# An antibody interface on a DUF6898 domain

An arginine on a loop between a strand and a helix marks this site on a DUF6898 domain-containing protein from Parvibaculaceae. The binder was an antibody Fv. No structure or binding outcome here was measured; all were predicted computationally.

Target: MVGSRKPSGNASTERVYFEFVPRGAYVKVSAVHEGTGTEVSIVGDARVTEADLKRIALRKLEKALADLPKKRR

Starting design: VH: QVQLPESGPRLVKPSETLSLTCSVSGEPINNIYIYWTWIRQHPGKGLEWIGNIDFEGDTKYSPSLKTRLTISIDTSKNQFYLRLNSATAADTAVYYCARFHLKENEDGVLVLKLDVWGQGTTVTVSS VL: DIVMTQSPLSLPVTPGEPASISCRSSQSRLNGYGKLLPDWYLQKPGQSPQLLIYLASNRFSGVPDRFSGSGSGTYFTLKISRVEAEDVGVYYCMQGLRRRATFGQGTKVEIK

A model of the two together, with the target as the first chain:
């Protein structure tokens, strides 16, 4: 079974894509920042809403983006 | 050592507002992974979920109480609150605050758990 | 709405013997996708509820291994392999879904 891809974001350069792959009682959620190609994932309880899982995956992505060592200015 | 003491008046008159405070200690209330929850238990009965609030103020309420219910949060005081308007004798119960926590297991998997409970406070609605 | 139905509602036990409590859910899946697995709680006399088992079969931290959970679909079981006197109280199954918690009616376990 393959999860679906859902674009999320407010602008083309800040666009974040999400992918949800359900696995029984759990779901894997991937978040990809379009501009940098940075990807993170979480595995979470399937009983949690999609919105809450997106929020958590996005926070993890934002931290990963902030930790990139170059080109901020 | 997260603790969730409940406080507020033990006696509420009918038609008045039932108001309780949960004072969170041992961790900041400002946590993306937690839904701060109210649950009650009527005399001799089982547990009834009332509702919860996240640190941004987003709420979910029990449909049976929604029209009378307000849950609020003050992150600067590390507290969240229950207000139930137009109290009746049917609102007499032990009230618990609890932590509905989306927490990583040792495998890195986020699992939703109602894992920490306050000691409970009895509220009686009576003339 | 999900309904959680426990059986039995009262369970007299003898220390040292096994005990079993069942829980039936009115719903097994969310929109045909994720499985809905319950959690189990114990409320000892005069105490707040405490988490025992989450997602049907996982013991919470500090819970003795005499407690176990199993089941799938809509039917779930909590077992105590050897009941101790400290295990008395009311046991609840609970389904957490979309921030809501739905409890069964409770099963009162007491010494014969």
């Amino acid at each position: 079974m393959v999860g679906s891809r859902k674009p999320s974001g407010n602008a083309s350069t800040e666009r974040v894509y999400f992918e949800f792959v359900p696995r029984g009682a759990y779901v894997k959620v991937s978040a990809v920042h379009e501009g940098t190609g940075t990807e993170v994932s979480i595995v979470g309880d399937a009983r949690v809403t999609e919105a809450d899982l997106k929020r958590i995956a996005l926070r993890k992505l934002e931290k990963a983006l902030a930790d990139l060592p170059k080109k901020r200015r | 050592q997260v603790q969730l003491p409940e406080s507020g008046p033990r006696l509420v008159k009918p038609s008045e507002t039932l108001s309780l405070t949960c004072s969170v200690s041992g961790e900041p209330i400002n946590n993306i992974y937690i839904y701060w929850t109210w649950i009650r238990q009527h005399p001799g009965k089982g547990l009834e979920w009332i509702g919860n609030i996240d640190f941004e103020g987003d709420t979910k309420y029990s449909p049976s109480l929604k029209t009378r219910l307000t849950i609020s949060i003050d992150t600067s005081k590390n507290q969240f609150y229950l207000r139930l308007n137009s109290a009746t004798a049917a609102d007499t119960a032990v009230y618990y605050c609890a932590r509905f926590h989306l927490k990583e297991n040792e495998d890195g998997v986020l699992v939703l758990k109602l894992d920490v409970w306050g000691q409970g406070t009895t509220v009686t609605v009576s003339s | 709405d999900i309904v959680m139905t426990q059986s039995p509602l009262s369970l007299p036990v003898t220390p040292g013997e096994p005990a079993s409590i069942s829980c039936r859910s009115s719903q097994s899946r969310l929109n045909g996708y994720g499985k809905l697995l319950p959690d189990w709680y114990l409320q000892k006399p005069g105490q707040s509820p405490q988490l025992l088992i989450y997602l049907a079969s996982n013991r919470f931290s500090g819970v003795p291994d005499r407690f176990s959970g199993s089941g799938s679909g809509t039917y779930f079981t909590l077992k105590i392999s050897r009941v101790e006197a400290e295990d008395v109280g009311v046991y609840y199954c609970m389904q957490g879904l979309r921030r809501r918690a739905t409890f069964g009616q409770g099963t009162k376990v007491e010494i014969k």

Numbering runs sequentially along each chain. H: and L: mark the antibody's heavy and light chains, and unprefixed residues belong to the target. Each variant was built on and compared with the baseline, the best design up to that point.

## The strand edge and its neighbouring loops

The first variant was H:Leu110Lys + L:Gln95Glu. H:Leu110, in CDR-H3, lay against Ile42 and formed backbone hydrogen bonds with Val43 and Asp45, while L:Gln95 grazed Arg47. Predicted binding was greatly reduced, and no reliable pose emerged. A charge beside hydrophobic Ile42 may have been costly, though the glutamate could also have contributed.

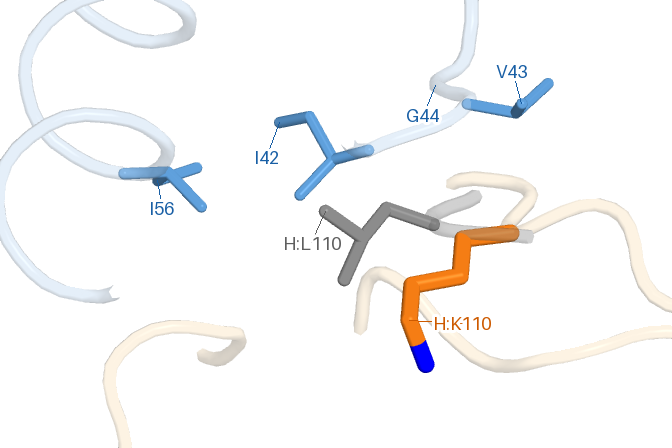
H:Leu110Lys beside Ile42, Val43 and Ile56, with the old side chain gray, the new one orange and target residues blue. The close-ups each come from a single predicted structure, whose polar contacts are dashed; some don't hold up in repeat predictions, and the text doesn't count them.

H:Asp107Arg + L:Leu97Phe altered an aspartate with no persistent target contact and a leucine that brushed Arg47. Predicted binding was essentially unchanged, so the baseline stayed. Neither new side chain engaged the target further, and H:Ile32 lost its backbone hydrogen bond to Arg55.

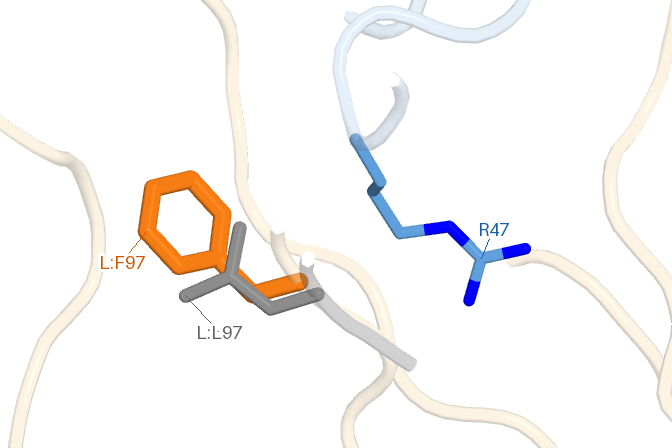
L:Leu97Phe near Arg47.

L:Lys35Arg + L:Asp39Tyr lay in CDR-L1, where the lysine rested on Gly24, hydrogen-bonding backbone to backbone, and the aspartate formed a salt bridge with Arg47. The modelled interface deteriorated sharply, leaving the pose uncertain. Removing the charge partner of Arg47 seemed likelier to be responsible than the conservative change to arginine.

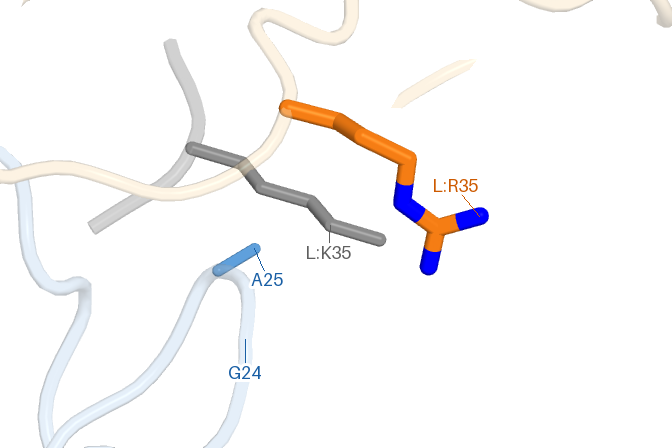
L:Lys35Arg beside Gly24 and Ala25.

## The helix face and the isoleucines

In H:Tyr35Leu + H:Leu102Trp, the original tyrosine hydrogen-bonded to Asp52 on the helix, and the leucine touched Val48 and Ile56. The pair was predicted to impair binding and gave no dependable pose. Leucine cannot replace the hydroxyl's hydrogen bond, and tryptophan may have been too bulky.

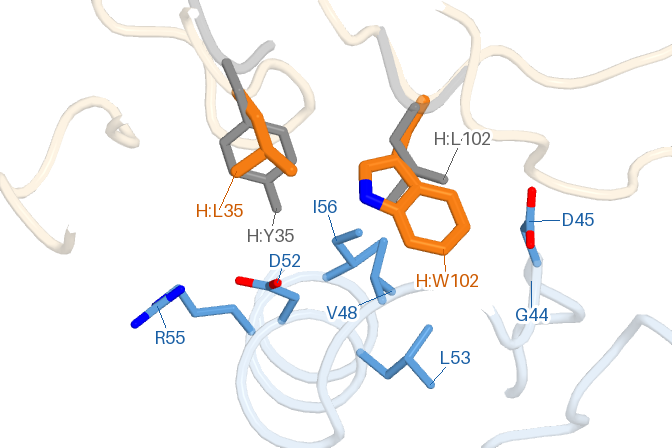
H:Tyr35Leu + H:Leu102Trp near Val48, Asp52 and Ile56.

H:Leu110Phe + L:Gly34Arg enlarged the leucine on Ile42 and a glycine that skimmed Gly24. The modelled interface improved, making this the baseline. H:Phe110 kept the backbone bonds and spanned Ile42 and Ile56. L:Arg34 lay against Val27 and Ala46, hydrogen-bonded to the backbone of Ala46 and Val48, and paired with Glu50. Nearby, L:Tyr33 reached Pro22 and L:Lys35 reached Ala25. Either mutation could have supplied the gain.

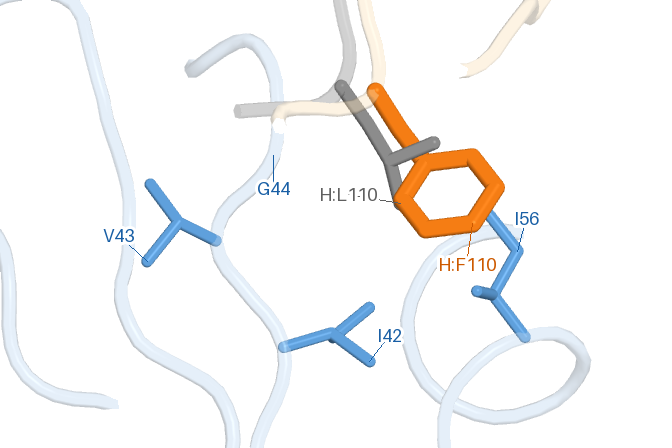
H:Leu110Phe beside Ile42 and Ile56.

H:Phe110Leu + H:Val111Thr reverted the ring spanning the isoleucines and replaced a valine in marginal contact with Tyr26 and Asp45. Predicted binding was reduced. The threonine remained peripheral, while leucine fell short of Ile56, suggesting that coverage of that residue mattered.

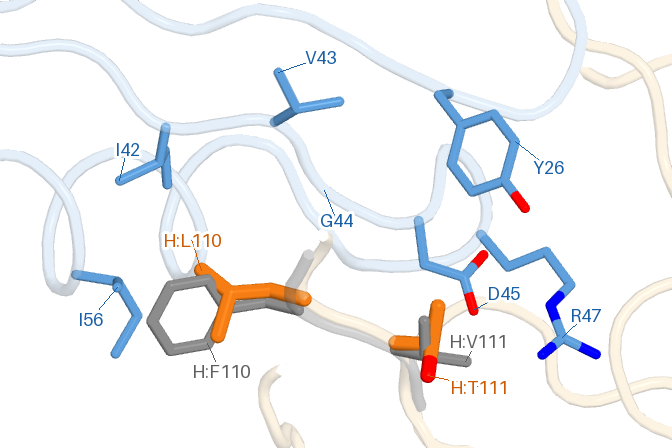
H:Phe110Leu + H:Val111Thr near Ile42, Asp45 and Ile56.

H:Leu102Phe + H:Phe110Tyr changed both CDR-H3 residues on Ile56, which also touched Val48 and Ile42, respectively. Here the modelled interface deteriorated. Their contacts persisted and H:Phe102 added Leu53, so the contacts did not explain the loss. Crowding or a poorly accommodated hydroxyl was possible.

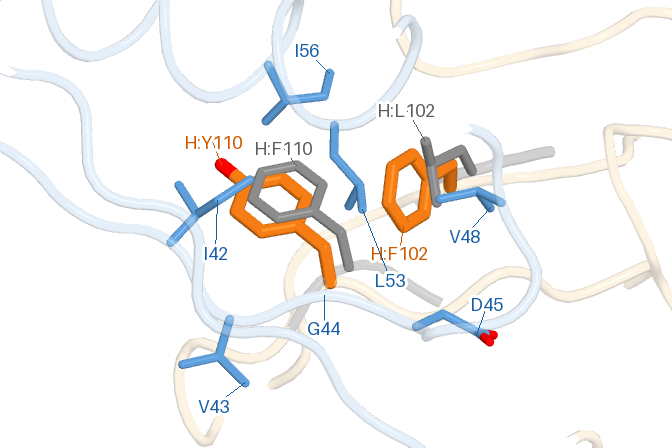
H:Leu102Phe + H:Phe110Tyr near Ile42, Val48, Leu53 and Ile56.

H:Phe110Trp + L:Arg34Lys exchanged the same ring, together with the arginine linking Val27, Ala46, Val48 and Glu50. Predicted binding was improved, and both mutations were kept. Tryptophan retained Ile56 and the backbone bonds, though not Ile42 in this model. Lysine still touched Val27 and Ala46 but lost the polar interactions. The larger ring may have covered Ile56 better, although its effect was not isolated.

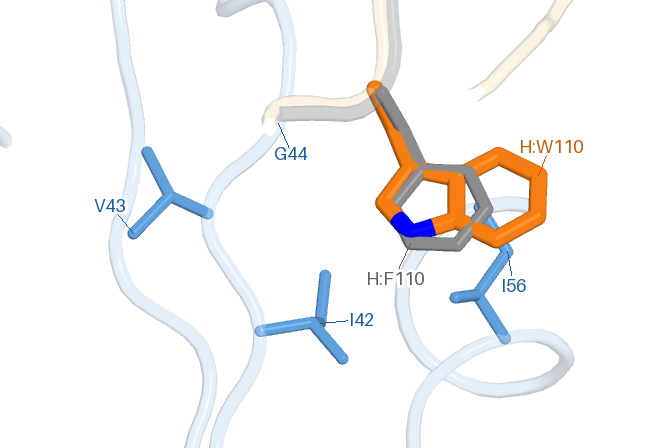
H:Phe110Trp beside Ile42 and Ile56.

## The light chain around Arg47 and Tyr26

Next came L:Tyr33Phe + L:Arg98Asn. The tyrosine leaned on Pro22, and the arginine, in CDR-L3, touched Thr49 and bonded to Arg47 backbone to backbone. This variant was predicted to improve binding and became the baseline. Phenylalanine held Pro22, asparagine kept the backbone bond without the Thr49 contact, and L:Leu97 settled against Arg47. Less positive charge near Arg47 may have helped.

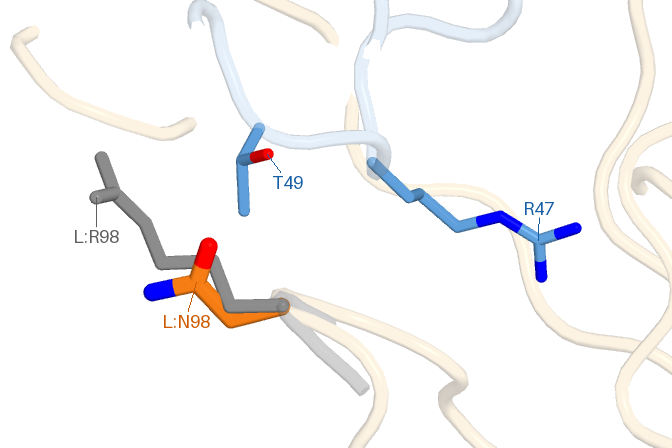
L:Arg98Asn near Arg47 and Thr49.

L:Asp39His + L:Asn58Arg replaced the salt-bridge partner of Arg47 and a CDR-L2 asparagine at the fringe of Tyr26. Predicted binding fell steeply. Histidine scarcely reached Arg47, H:Leu112 lost its backbone bonds to Asp45 and Arg47, and L:Leu55 parted from Arg47. New hydrogen bonds, from L:Arg58 to Tyr26 and L:Gln95 to Arg47, apparently could not compensate.

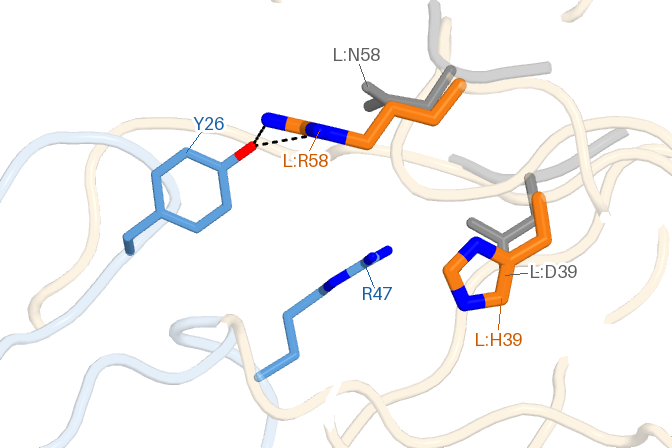
L:Asp39His + L:Asn58Arg near Arg47 and Tyr26.

In H:Gly108Asn + L:Leu55Lys, the glycine had brushed Val43, and the leucine had nestled against Tyr26, Asp45 and Arg47. The modelled interface deteriorated greatly. Asparagine stayed marginal, while lysine gained a salt bridge with Asp45 and a hydrogen bond to the Ala25 backbone but left Arg47. Burying a positive charge near that arginine may have outweighed these gains, though lost glycine flexibility could also have mattered.

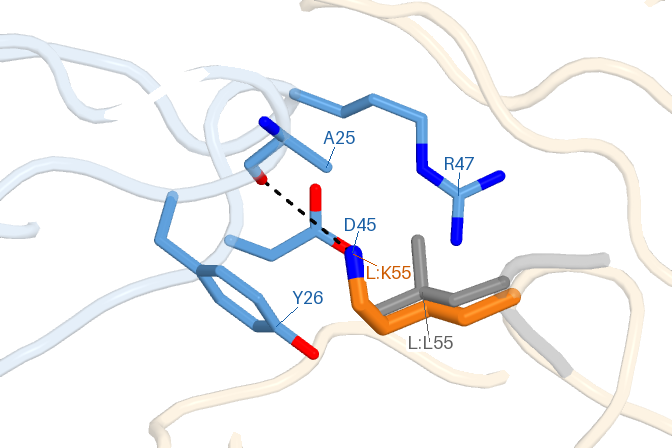
L:Leu55Lys among Ala25, Tyr26, Asp45 and Arg47.

## CDR-H3 and CDR-L1 along the strands

H:Val109Pro + L:Lys35Glu changed a valine resting on Tyr26 and Val43 and the lysine over Gly24 and Ala25. Predicted binding was about the same, and neither mutation was adopted. Proline preserved the valine's contacts. Glutamate lost Ala25 but kept the backbone bond to Gly24, which needs no particular side-chain charge.

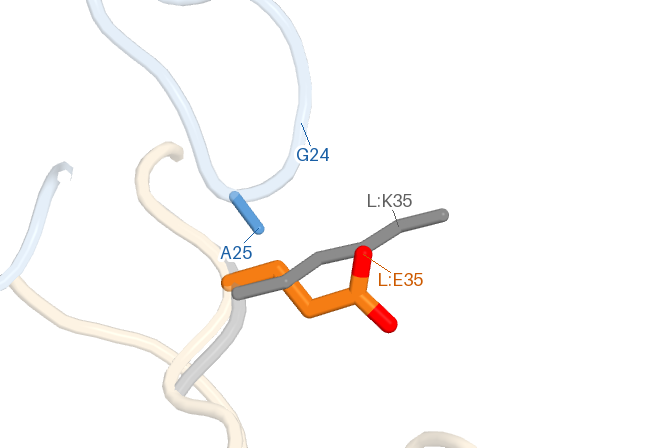
L:Lys35Glu near Gly24 and Ala25.

H:Val111Thr + L:Lys35Glu recombined earlier mutations, at the valine skirting Asp45 and the lysine on Gly24 and Ala25. The modelled interface improved, and both entered the baseline. Glutamate kept the lysine's contacts, while threonine now hydrogen-bonded to Asp45. That bond plausibly helped, although it had not formed in the earlier background with H:Leu110. Elsewhere, H:Tyr35 gained packing on Asp52, while the contacts of H:Tyr33 with Ile56, H:Val109 with Val43 and H:Leu112 with Asp45 weakened.

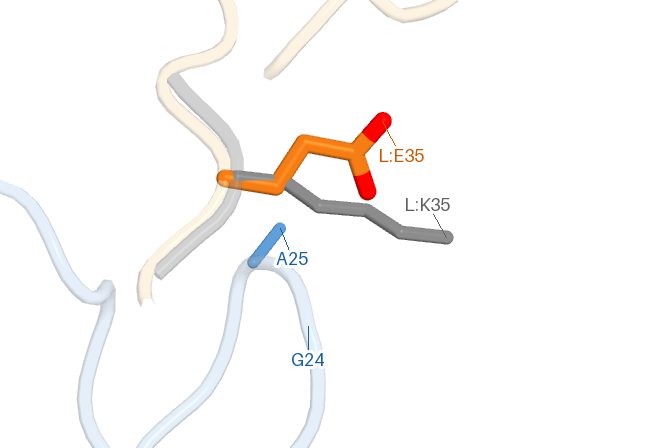
L:Lys35Glu beside Gly24 and Ala25.

H:Trp110Leu + L:Glu35Lys restored starting residues in place of the tryptophan, by then touching both isoleucines, and the glutamate on Gly24 and Ala25. A large drop in predicted binding followed. Lysine matched the glutamate's contacts, but leucine again missed Ile56. Although the recently weakened contacts returned, H:Thr111 no longer packed on Asp45, nor H:Leu102 on Asp52, nor H:Val109 on Gly44. Loss of the ring was the likelier cause.

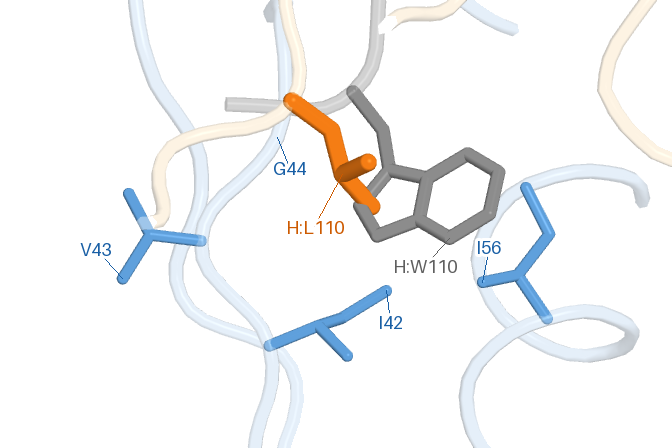
H:Trp110Leu beside Ile42 and Ile56.

L:Pro38Arg + L:Asp39Lys replaced a proline that grazed Arg47 and the aspartate paired with it. The pair was predicted to impair binding severely, and no credible pose remained. The added positive charges probably repelled Arg47, and losing proline may have reshaped the loop.

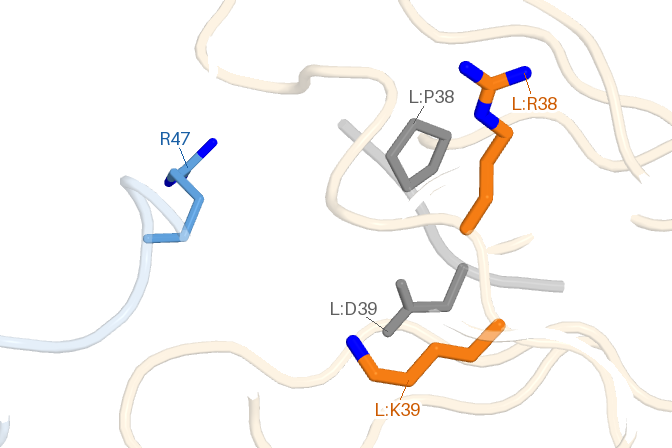
L:Pro38Arg + L:Asp39Lys near Arg47.

## What the site asks of a binder

The best design carried H:Leu110Trp + H:Val111Thr + L:Tyr33Phe + L:Gly34Lys + L:Lys35Glu + L:Arg98Asn. Its interface was modelled with confidence, and its predicted binding far exceeded that of the start.

Final design: VH: QVQLPESGPRLVKPSETLSLTCSVSGEPINNIYIYWTWIRQHPGKGLEWIGNIDFEGDTKYSPSLKTRLTISIDTSKNQFYLRLNSATAADTAVYYCARFHLKENEDGVWTLKLDVWGQGTTVTVSS VL: DIVMTQSPLSLPVTPGEPASISCRSSQSRLNGFKELLPDWYLQKPGQSPQLLIYLASNRFSGVPDRFSGSGSGTYFTLKISRVEAEDVGVYYCMQGLNRRATFGQGTKVEIK

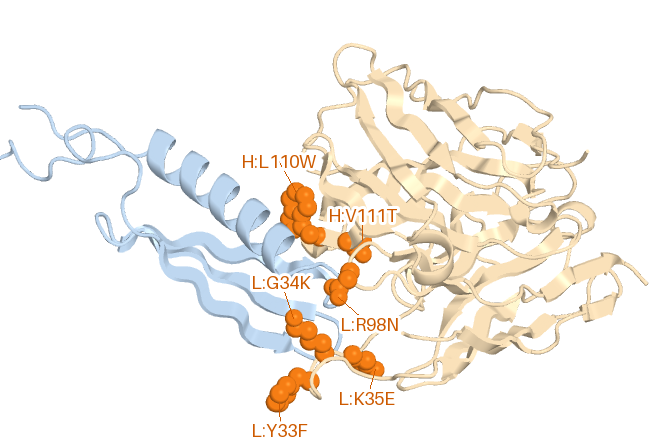
The final complex, with the target pale blue, the binder pale orange and side chains differing from the start as orange spheres.

The predictions favored an acidic partner for Arg47: every variant replacing L:Asp39 fared far worse, although each carried another mutation. They also favored a large aromatic residue at H:110, tryptophan in the best design, covering Ile42 and Ile56 while its backbone paired with Val43 and Asp45.

Around these anchors, the preferred models had hydroxyls at H:Tyr35 for Asp52 and H:Thr111 for Asp45, leucines at H:102 and L:55, and lysine at L:34 against Ala46. Backbone bonds from L:Glu35 to Gly24, and from L:Leu37 and L:Asn98 to Arg47, held the target's loops. With the caveat that mutations came in pairs, the predictions argued against positive charge at L:38, L:39 or L:55, aromatic bulk at H:102, and leucine, lysine or tyrosine at H:110.